# Editing an antibody Fv against SepF

The target was the cell division protein SepF from Synechococcales.

Target sequence (residues cited without a chain label): MRKLYGTGLEVVLVSPRRFQEAQKAVVAVREQKVVVLQAQQMEPDLAQRTIDFVAGGVQAIEGQAERLDATTFLFAPALVQISQLKAQPE

Starting Fv (heavy chain HC and light chain LC, each numbered sequentially): VH: EVQLQQSGVELVRAGSSVKMSCKASGYTFSKYAMNWVKQRPGQGLEWIGYNYPPVDFITYNEKFKGKTTLTVDKSSNTAYMQLRSLTSEDSAVYFCARGLDEDEFTLLEYWGQGTTLTVSS VL: DIQMTQIPSSLSASLGDRVSISCRASQDISDDLNWYQQKPDGTIKLLIYFASNLASGVPSRFSGSGSGTDYSLTISNLEQEDIATYFCQQDYGPPPTFGGGTKLEIK

Here is the predicted structure of the unmutated complex.
Amino acid sequence: MRKLYGTGLEVVLVSPRRFQEAQKAVVAVREQKVVVLQAQQMEPDLAQRTIDFVAGGVQAIEGQAERLDATTFLFAPALVQISQLKAQPE
Amino acid sequence: EVQLQQSGVELVRAGSSVKMSCKASGYTFSKYAMNWVKQRPGQGLEWIGYNYPPVDFITYNEKFKGKTTLTVDKSSNTAYMQLRSLTSEDSAVYFCARGLDEDEFTLLEYWGQGTTLTVSS
Amino acid sequence: DIQMTQIPSSLSASLGDRVSISCRASQDISDDLNWYQQKPDGTIKLLIYFASNLASGVPSRFSGSGSGTDYSLTISNLEQEDIATYFCQQDYGPPPTFGGGTKLEIK
Repeated sequence: MRKLYGTGLEVVLVSPRRFQEAQKAVVAVREQKVVVLQAQQMEPDLAQRTIDFVAGGVQAIEGQAERLDATTFLFAPALVQISQLKAQPE
Repeated sequence: EVQLQQSGVELVRAGSSVKMSCKASGYTFSKYAMNWVKQRPGQGLEWIGYNYPPVDFITYNEKFKGKTTLTVDKSSNTAYMQLRSLTSEDSAVYFCARGLDEDEFTLLEYWGQGTTLTVSS
Repeated sequence: DIQMTQIPSSLSASLGDRVSISCRASQDISDDLNWYQQKPDGTIKLLIYFASNLASGVPSRFSGSGSGTDYSLTISNLEQEDIATYFCQQDYGPPPTFGGGTKLEIK
């Protein structure tokens, strides 16, 4: 019996260099996709304005935003559960 | 050819609301951001916000939140802007303007002819 | 907001002249700068985008240059139809903002 994978949830990786590329992140979350935004290629002040813009646009549809590190964020629609698993020392 | 046809001159009383329109033709309306821009007499241009129809994404310049409402009717290829609680500061020419493409929302390639709003006491 | 300072506010020149209009941003905008022309009848069109790219149908006598915080629009061989008000716009960060405009007249 074959299970259908990939029907429903899509994860999009976005590494913008310009603010305009990041507007598509808001569009993607509004299309019910999960977005990982990596802003490390942007100048710090633009990266912050971009993150704030995307977070605001996602929050307006009651979506979720989680900071993963200094320049990396996860954005998801409300139906997606985000859980943090505890890291174990190695 | 791309055309943005705006509704006609508006003369309204202070305290009321007005809703103006921008009818688009010559392109696929639902693929591009529709922006609105305010120009007061002898002044520069102020960006109000846009509506991005593919996902009903609307964003406003913070200065215009609470003053404006942007909507679209995809079946008639028409964008609307409503201004409420009008004062003399709202007297201006208002333009609709389409973004360049699906990647450049606020690079304004095509402009409507403008709608003149005069708010009287 | 990123402030755009445009100088001069008005300019008078003769047919055939070369004129330049300056636009300064309050911070580096990485060439995300556009120029618009507003004719006397109020109609507006895009002239230049990304600081130096000519929009479709715009005569080659228009050119844009600059980088960082300082940009300019140059009109060579000025013609009667160039009577207009010119605006710069940054599209680097939200909200997009415009310069105060330069009204060009032909004497």

All structures and changes in binding described here came from prediction, and none was measured.

## Candidate 1

The edits were HC p.Val55Ile in CDR-H2 and LC p.Asp32Gln in CDR-L1. The valine had rested against the target's Val27, Arg30 and Glu31, and the aspartate had formed a salt bridge with Arg18.

The candidate was predicted to bind better and became the running best. HC Ile55 contacted Val26, Val27 and Arg30, with a backbone hydrogen bond to the last, although HC Phe57 lost touch with Arg30. LC Gln32 lay along Arg18 and hydrogen-bonded to it and Gln20. A larger aliphatic group may have fitted the helix better, and a longer amide may have compensated for the lost charge, but neither edit was tested alone.

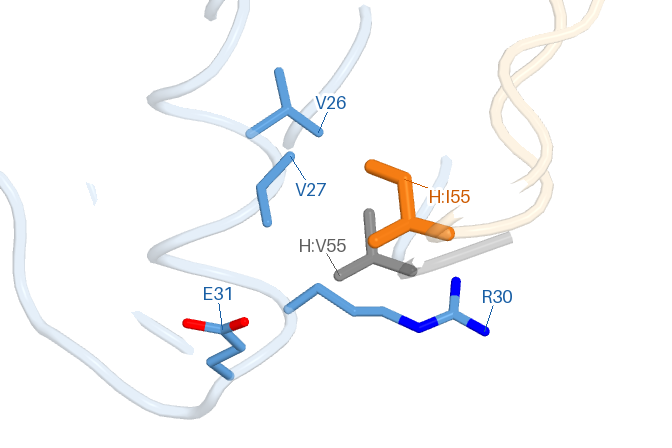
HC p.Val55Ile near Val26, Val27, Arg30 and Glu31, with the old side chain gray, the new one orange and target residues blue. Throughout, dashed lines are the polar contacts of just the one model drawn; the text goes by what most predictions agree on, which may be fewer bonds.

## Candidate 2

HC p.Glu104Ser shortened and neutralized a CDR-H3 side chain that had made a salt bridge with Arg18.

The calculation strongly disfavored it, and no reliable binding pose emerged. Losing the charge pair was a plausible cause in this setting, though that did not establish a general need for an acid there.

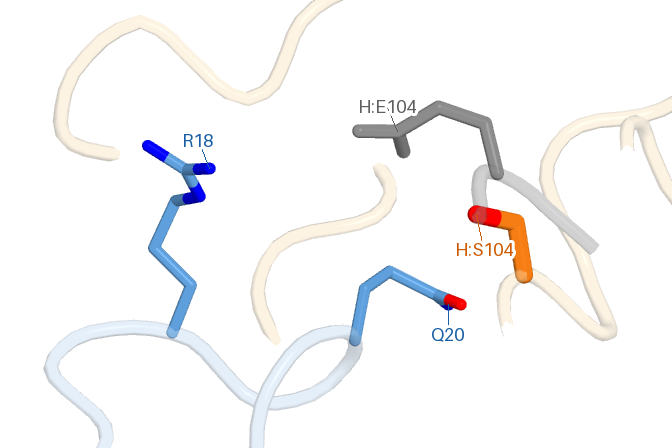
HC p.Glu104Ser beside Arg18 and Gln20.

## Candidate 3

LC p.Asp91Ser and LC p.Tyr92Asn altered neighbors in CDR-L3. The aspartate had made a backbone hydrogen bond with Gln20, and the tyrosine had leaned on Leu46.

Predicted binding was far worse, with the Fv's placement left uncertain. Asparagine offers a leucine little hydrophobic surface, and serine might have changed the loop's shape, so either could have been responsible.

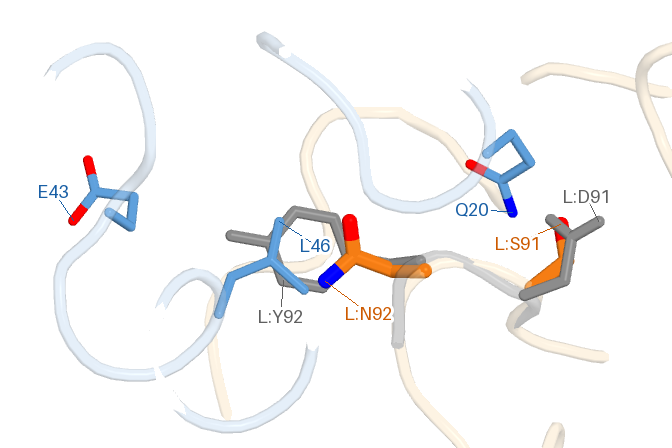
LC p.Tyr92Asn and LC p.Asp91Ser, overlaid on the earlier pose, with Gln20, Glu43 and Leu46.

## Candidate 4

This candidate combined HC p.Thr106His in CDR-H3 with LC p.Gln32Tyr and, in CDR-L3, LC p.Gly93Val. The threonine had grazed Gln20 and the glycine Leu46, while the glutamine had hydrogen-bonded to Arg18 and Gln20.

It was disfavored by the calculation. HC His106 and LC Val93 remained marginal, and LC Tyr32 lay against Arg17 and Arg18 without the former hydrogen bonds. The pose shifted, rearranging the CDR-H2 contacts with Arg30 and Phe53. The ring may have been a poor substitute for the amide, although its effect was not isolated.

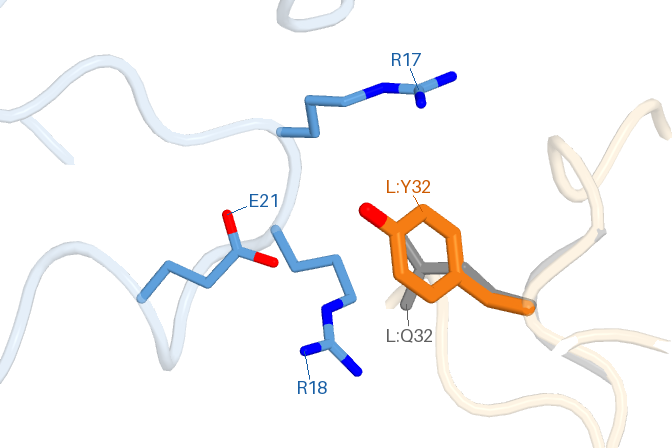
LC p.Gln32Tyr near Arg17, Arg18 and Glu21, with the old binder superposed on the new pose.

## Candidate 5

HC p.Ile55Tyr replaced the residue touching Val26, Val27 and Arg30. HC p.Phe105Leu removed a CDR-H3 ring that had rested on Gln23.

The pair was predicted to bind far worse and gave no dependable structure for the complex. Tyrosine may have been too bulky against the helix, or leucine may have lacked the flat surface needed over Gln23.

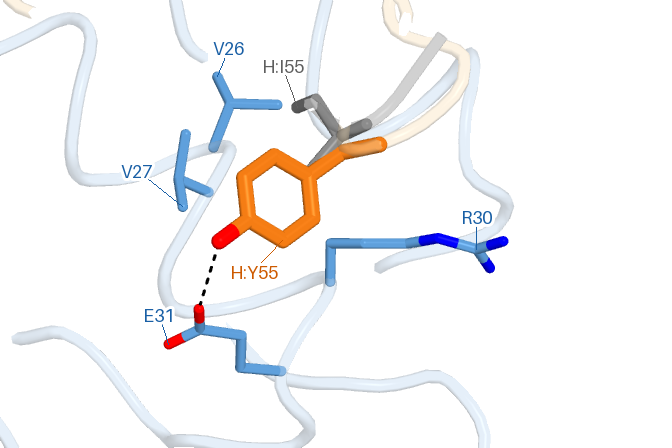
HC p.Ile55Tyr with Val26, Val27, Arg30 and Glu31.

## Candidate 6

HC p.Glu104Asp, LC p.Gln32Arg and LC p.Phe50Ile all changed partners of Arg18. The glutamate had supplied a salt bridge, the glutamine a hydrogen bond, and the CDR-L2 phenylalanine an aromatic surface.

This combination was heavily disfavored by the calculation, which could not place it with confidence. Shortening the acid, adding a positive charge and removing the ring could each have made the site less hospitable to arginine.

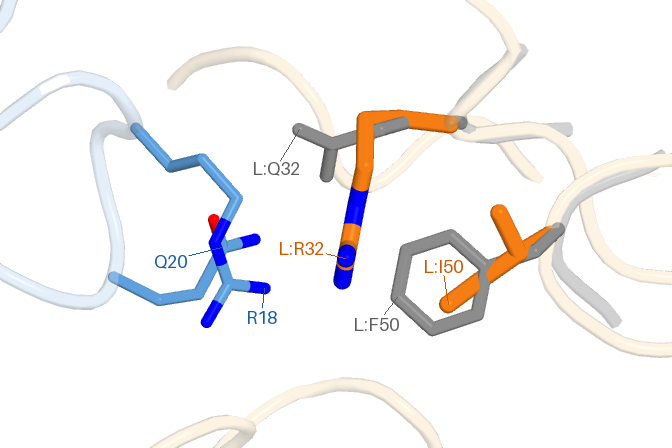
LC p.Gln32Arg and LC p.Phe50Ile near Arg18 and Gln20.

## Candidate 7

The edits were HC p.Phe57Tyr, HC p.Glu102Leu and HC p.Phe105Leu. HC Phe57 had covered Phe53 and Gly57, HC Glu102 had made a backbone hydrogen bond with Lys24, and HC Phe105 had contacted Gln23.

Binding was predicted to be much worse, and the pose was unresolved. The recurrence of HC p.Phe105Leu cast suspicion on it, but a hydroxyl at a nonpolar patch or the loss of an acid near Lys24 could also have contributed.

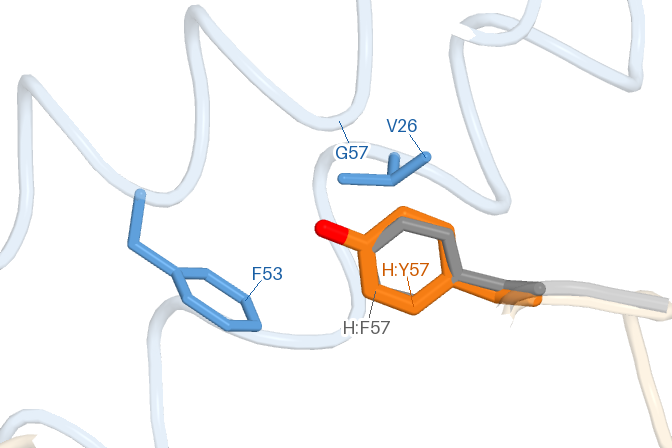
HC p.Phe57Tyr, overlaid on the earlier pose, with Val26, Phe53 and Gly57.

## Candidate 8

HC p.Pro54Leu changed a CDR-H2 residue that had no persistent contact with the target.

Predicted binding was essentially unchanged, and candidate 1 remained the running best. The leucine also stayed clear of SepF, which probably explained its neutrality.

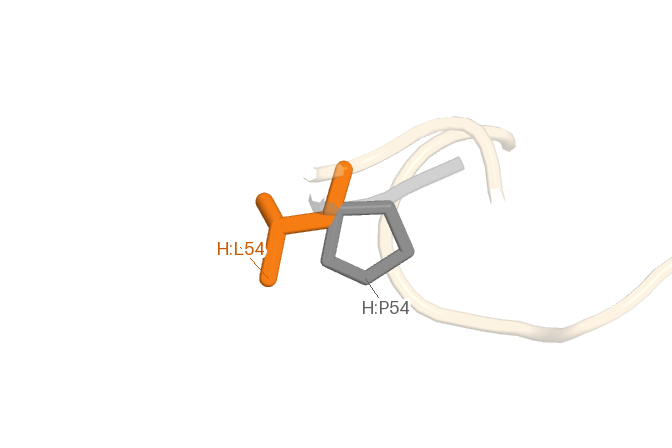
HC p.Pro54Leu, with no target residue near enough to be shown.

## Candidate 9

HC p.Tyr52Val, HC p.Asp103Ile and LC p.Phe50Lys were introduced together. The CDR-H2 tyrosine had brushed Lys24 and Val27, the CDR-H3 aspartate had paired with Lys24, and the phenylalanine had lain against Arg18.

The result was predicted to bind worse. HC Val52 made no lasting contact, HC Ile103 only skimmed Gln20 and Gln23, and HC Glu102 lost its bond to Lys24. LC Lys50 put a positive charge beside Arg18. Removing an attraction while adding a repulsion was a likely explanation.

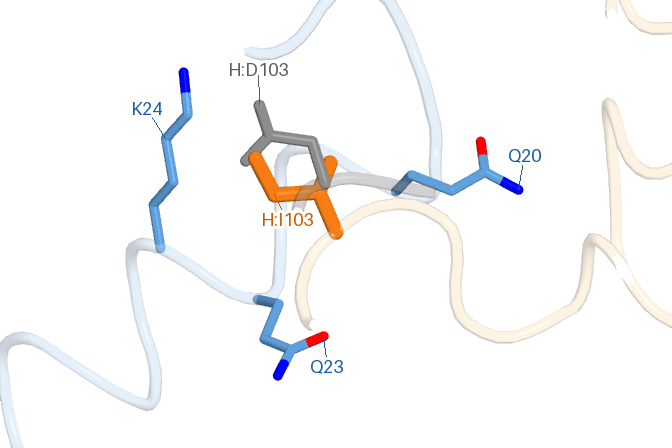
HC p.Asp103Ile among Gln20, Gln23 and Lys24.

## Candidate 10

LC p.Tyr92Arg exchanged the ring resting on Leu46 for a flexible, charged side chain.

The calculation disfavored the exchange. The arginine found no stable partner and the pose moved, bringing HC Ile55 onto Gln23 and Phe53 but breaking its bond to Arg30. As a single edit, it suggested that the tyrosine's contact with Leu46 helped hold the Fv in place.

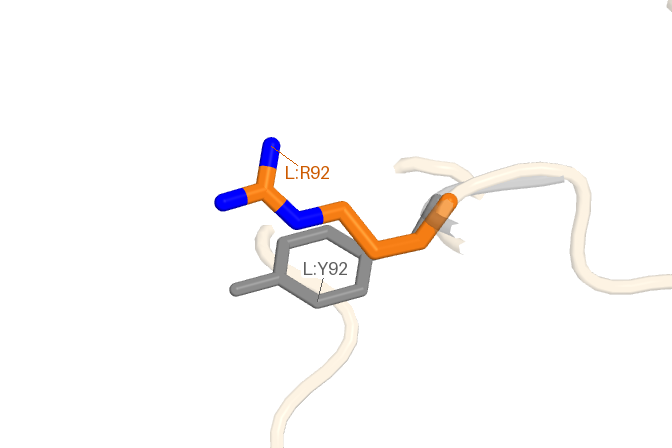
LC p.Tyr92Arg, with the old binder superposed on the new pose and no target residue within drawing range.

## Candidate 11

HC p.Thr106Leu placed a larger, nonpolar side chain where threonine had only just reached Gln20.

This candidate was favored by the calculation and became the running best. HC Leu106 reached Phe19, HC Phe105 gained contacts with Phe19 and Gln20, and HC Tyr52 met Gln23. Backbone hydrogen bonds from HC Ile55 to Arg30 and HC Glu102 to Lys24 were lost. Closer nonpolar packing of CDR-H3 against the helix apparently outweighed those losses.

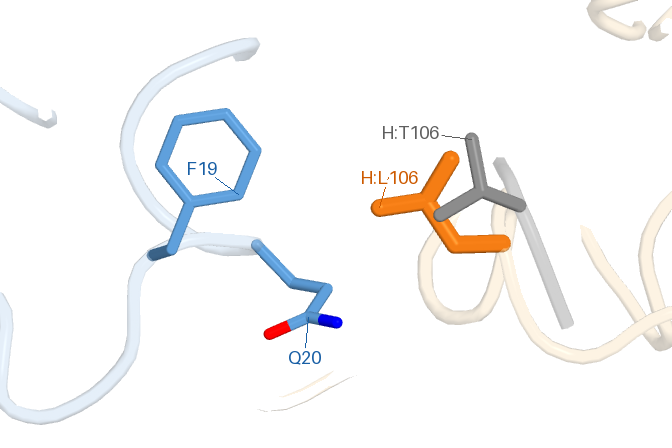
HC p.Thr106Leu beside Phe19 and Gln20.

## Candidate 12

HC p.Pro54Leu and HC p.Glu104Ser were joined by LC p.Pro95Thr in CDR-L3. HC Pro54 had stood clear of the target, HC Glu104 had paired with Arg18, and LC Pro95 had lightly touched Arg49.

The candidate was predicted to bind far worse, and no trustworthy pose was found. As in candidate 2, the salt bridge may have been missed in these surroundings, although replacing both prolines could also have loosened the loops.

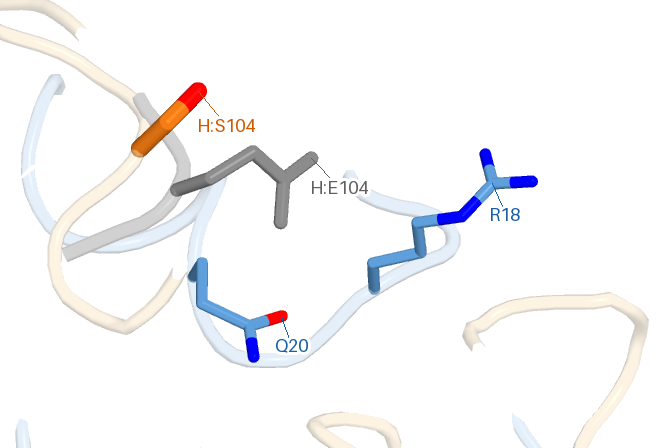
HC p.Glu104Ser with Arg18 and Gln20.

## Candidate 13

HC p.Tyr52Asn put a small amide in place of a ring that now contacted Gln23 and Val27.

The edit was disfavored by the calculation. HC Asn52 hydrogen-bonded to Gln23, while HC Tyr50 lost its own bond to that residue. HC Ile55 and HC Phe105 took over from HC Tyr50 and HC Thr59 against Phe53, and HC Phe105 gained a backbone bond to Gln20. With the rest of the sequence unchanged, these gains seemingly did not repay the losses.

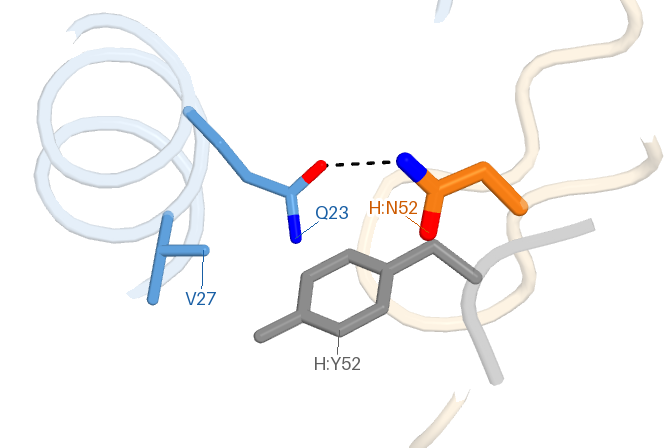
HC p.Tyr52Asn near Gln23 and Val27.

## Candidate 14

LC p.Gln32His changed the hydrogen-bonding partner of Arg18 and Gln20. LC p.Pro94Asp replaced a CDR-L3 proline that had nestled against Phe19 and Arg49, with a backbone bond to the latter.

The calculation strongly disfavored the pair and left the binding mode in doubt. Aspartate might have complemented Arg49, but it brought charge next to Phe19 and removed a rigid ring. Histidine may also have failed to reproduce glutamine's bonding geometry.

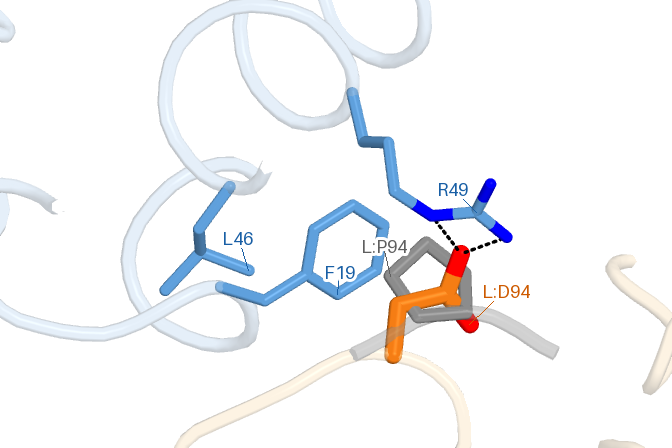
LC p.Pro94Asp with Phe19, Leu46 and Arg49.

## Candidate 15

This candidate combined HC p.Tyr52Asn, HC p.Glu104Ser and LC p.Pro95Thr. The tyrosine had contacted Gln23 and Val27, the glutamate had paired with Arg18, and the proline had grazed Arg49.

It was predicted to bind better and replaced candidate 11 as the running best. HC Asn52 hydrogen-bonded to Gln23 and HC Ser104 to Arg18, while LC Thr95 made no consistent contact. HC Ile55 gained Gln23 and Phe53, and HC Asp56 settled against Arg30. HC Tyr50 again released Gln23 and, with HC Thr59, Phe53.

Every one of these edits had appeared in a disfavored candidate, so their effects evidently depended on one another. The smaller side chains may have allowed the heavy-chain loops to settle together, but the contacts did not fully explain the reversal.

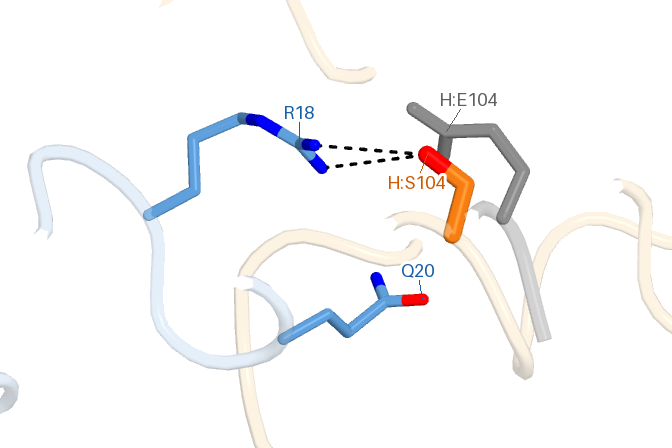
HC p.Glu104Ser next to Arg18 and Gln20.

## Candidate 16

HC p.Asp101Phe changed a CDR-H3 residue with no regular target partner. HC p.Leu106Thr restored the original residue where leucine now lay against Gln20 and made a backbone bond with it.

Predicted binding was far worse, with no convincing pose. The reversion probably surrendered useful packing, but threonine had been tolerated earlier, so the new phenylalanine may also have disturbed the loop.

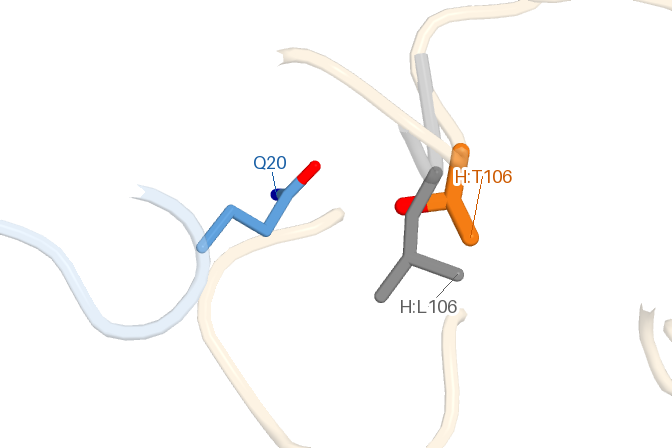
HC p.Leu106Thr, overlaid on the earlier pose, beside Gln20.

## Candidate 17

The edits were HC p.Ser104Arg and HC p.Phe105Leu. The serine had hydrogen-bonded to Arg18, and the phenylalanine had touched Gln20, Gln23 and Phe53, with a backbone bond to Gln20.

The calculation disfavored them by a wide margin and produced no credible complex. Arginine could have repelled Arg18, and leucine probably covered less of the surface spanned by the ring.

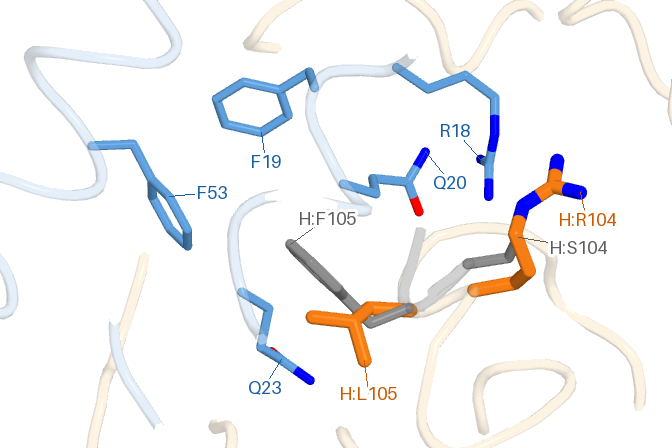
HC p.Phe105Leu and HC p.Ser104Arg, overlaid on the earlier pose, with Arg18, Phe19, Gln20, Gln23 and Phe53.

## The resulting design

Candidate 15 was the best overall, with a confidently modelled interface and far better predicted binding than the starting Fv. It carried HC p.Tyr52Asn, HC p.Val55Ile, HC p.Glu104Ser, HC p.Thr106Leu, LC p.Asp32Gln and LC p.Pro95Thr.

Its sequence: VH: EVQLQQSGVELVRAGSSVKMSCKASGYTFSKYAMNWVKQRPGQGLEWIGYNNPPIDFITYNEKFKGKTTLTVDKSSNTAYMQLRSLTSEDSAVYFCARGLDEDSFLLLEYWGQGTTLTVSS VL: DIQMTQIPSSLSASLGDRVSISCRASQDISDQLNWYQQKPDGTIKLLIYFASNLASGVPSRFSGSGSGTDYSLTISNLEQEDIATYFCQQDYGPTPTFGGGTKLEIK

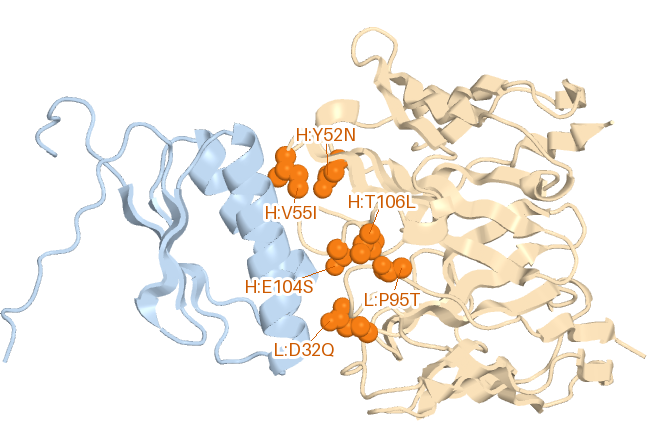
The final complex, with SepF pale blue, the Fv pale orange and side chains differing from the start as orange spheres.

## What the predictions favored

Across the target's helices, the predictions favored nonpolar side chains: HC Ile55 against Val26, Arg30 and Phe53, HC Phe57 over Phe53, Gly56 and Gly57, and HC Phe105 across Gln20, Gln23 and Phe53. HC Leu106, the only improvement traced to a single edit, ended against Gln20. LC Tyr92 covered Leu46, and LC Pro94 met Phe19 and Arg49.

Acidic or neutral partners suited the basic residues. HC Asp103 paired with Lys24 and HC Asp56 with Arg30, while LC Gln32, LC Phe50 and HC Ser104 surrounded Arg18. LC Asp91 hydrogen-bonded to Gln20, and HC Asn52 to Gln23. HC Asn52 and HC Ser104 were favored only together and alongside LC Thr95.

The changes to avoid were positive charge near Arg18 and loss of the ring at LC Tyr92. Candidates that removed HC Asp103, HC Phe105 or LC Pro94 were also disfavored, although those edits, like the added charges near Arg18, were never tested alone.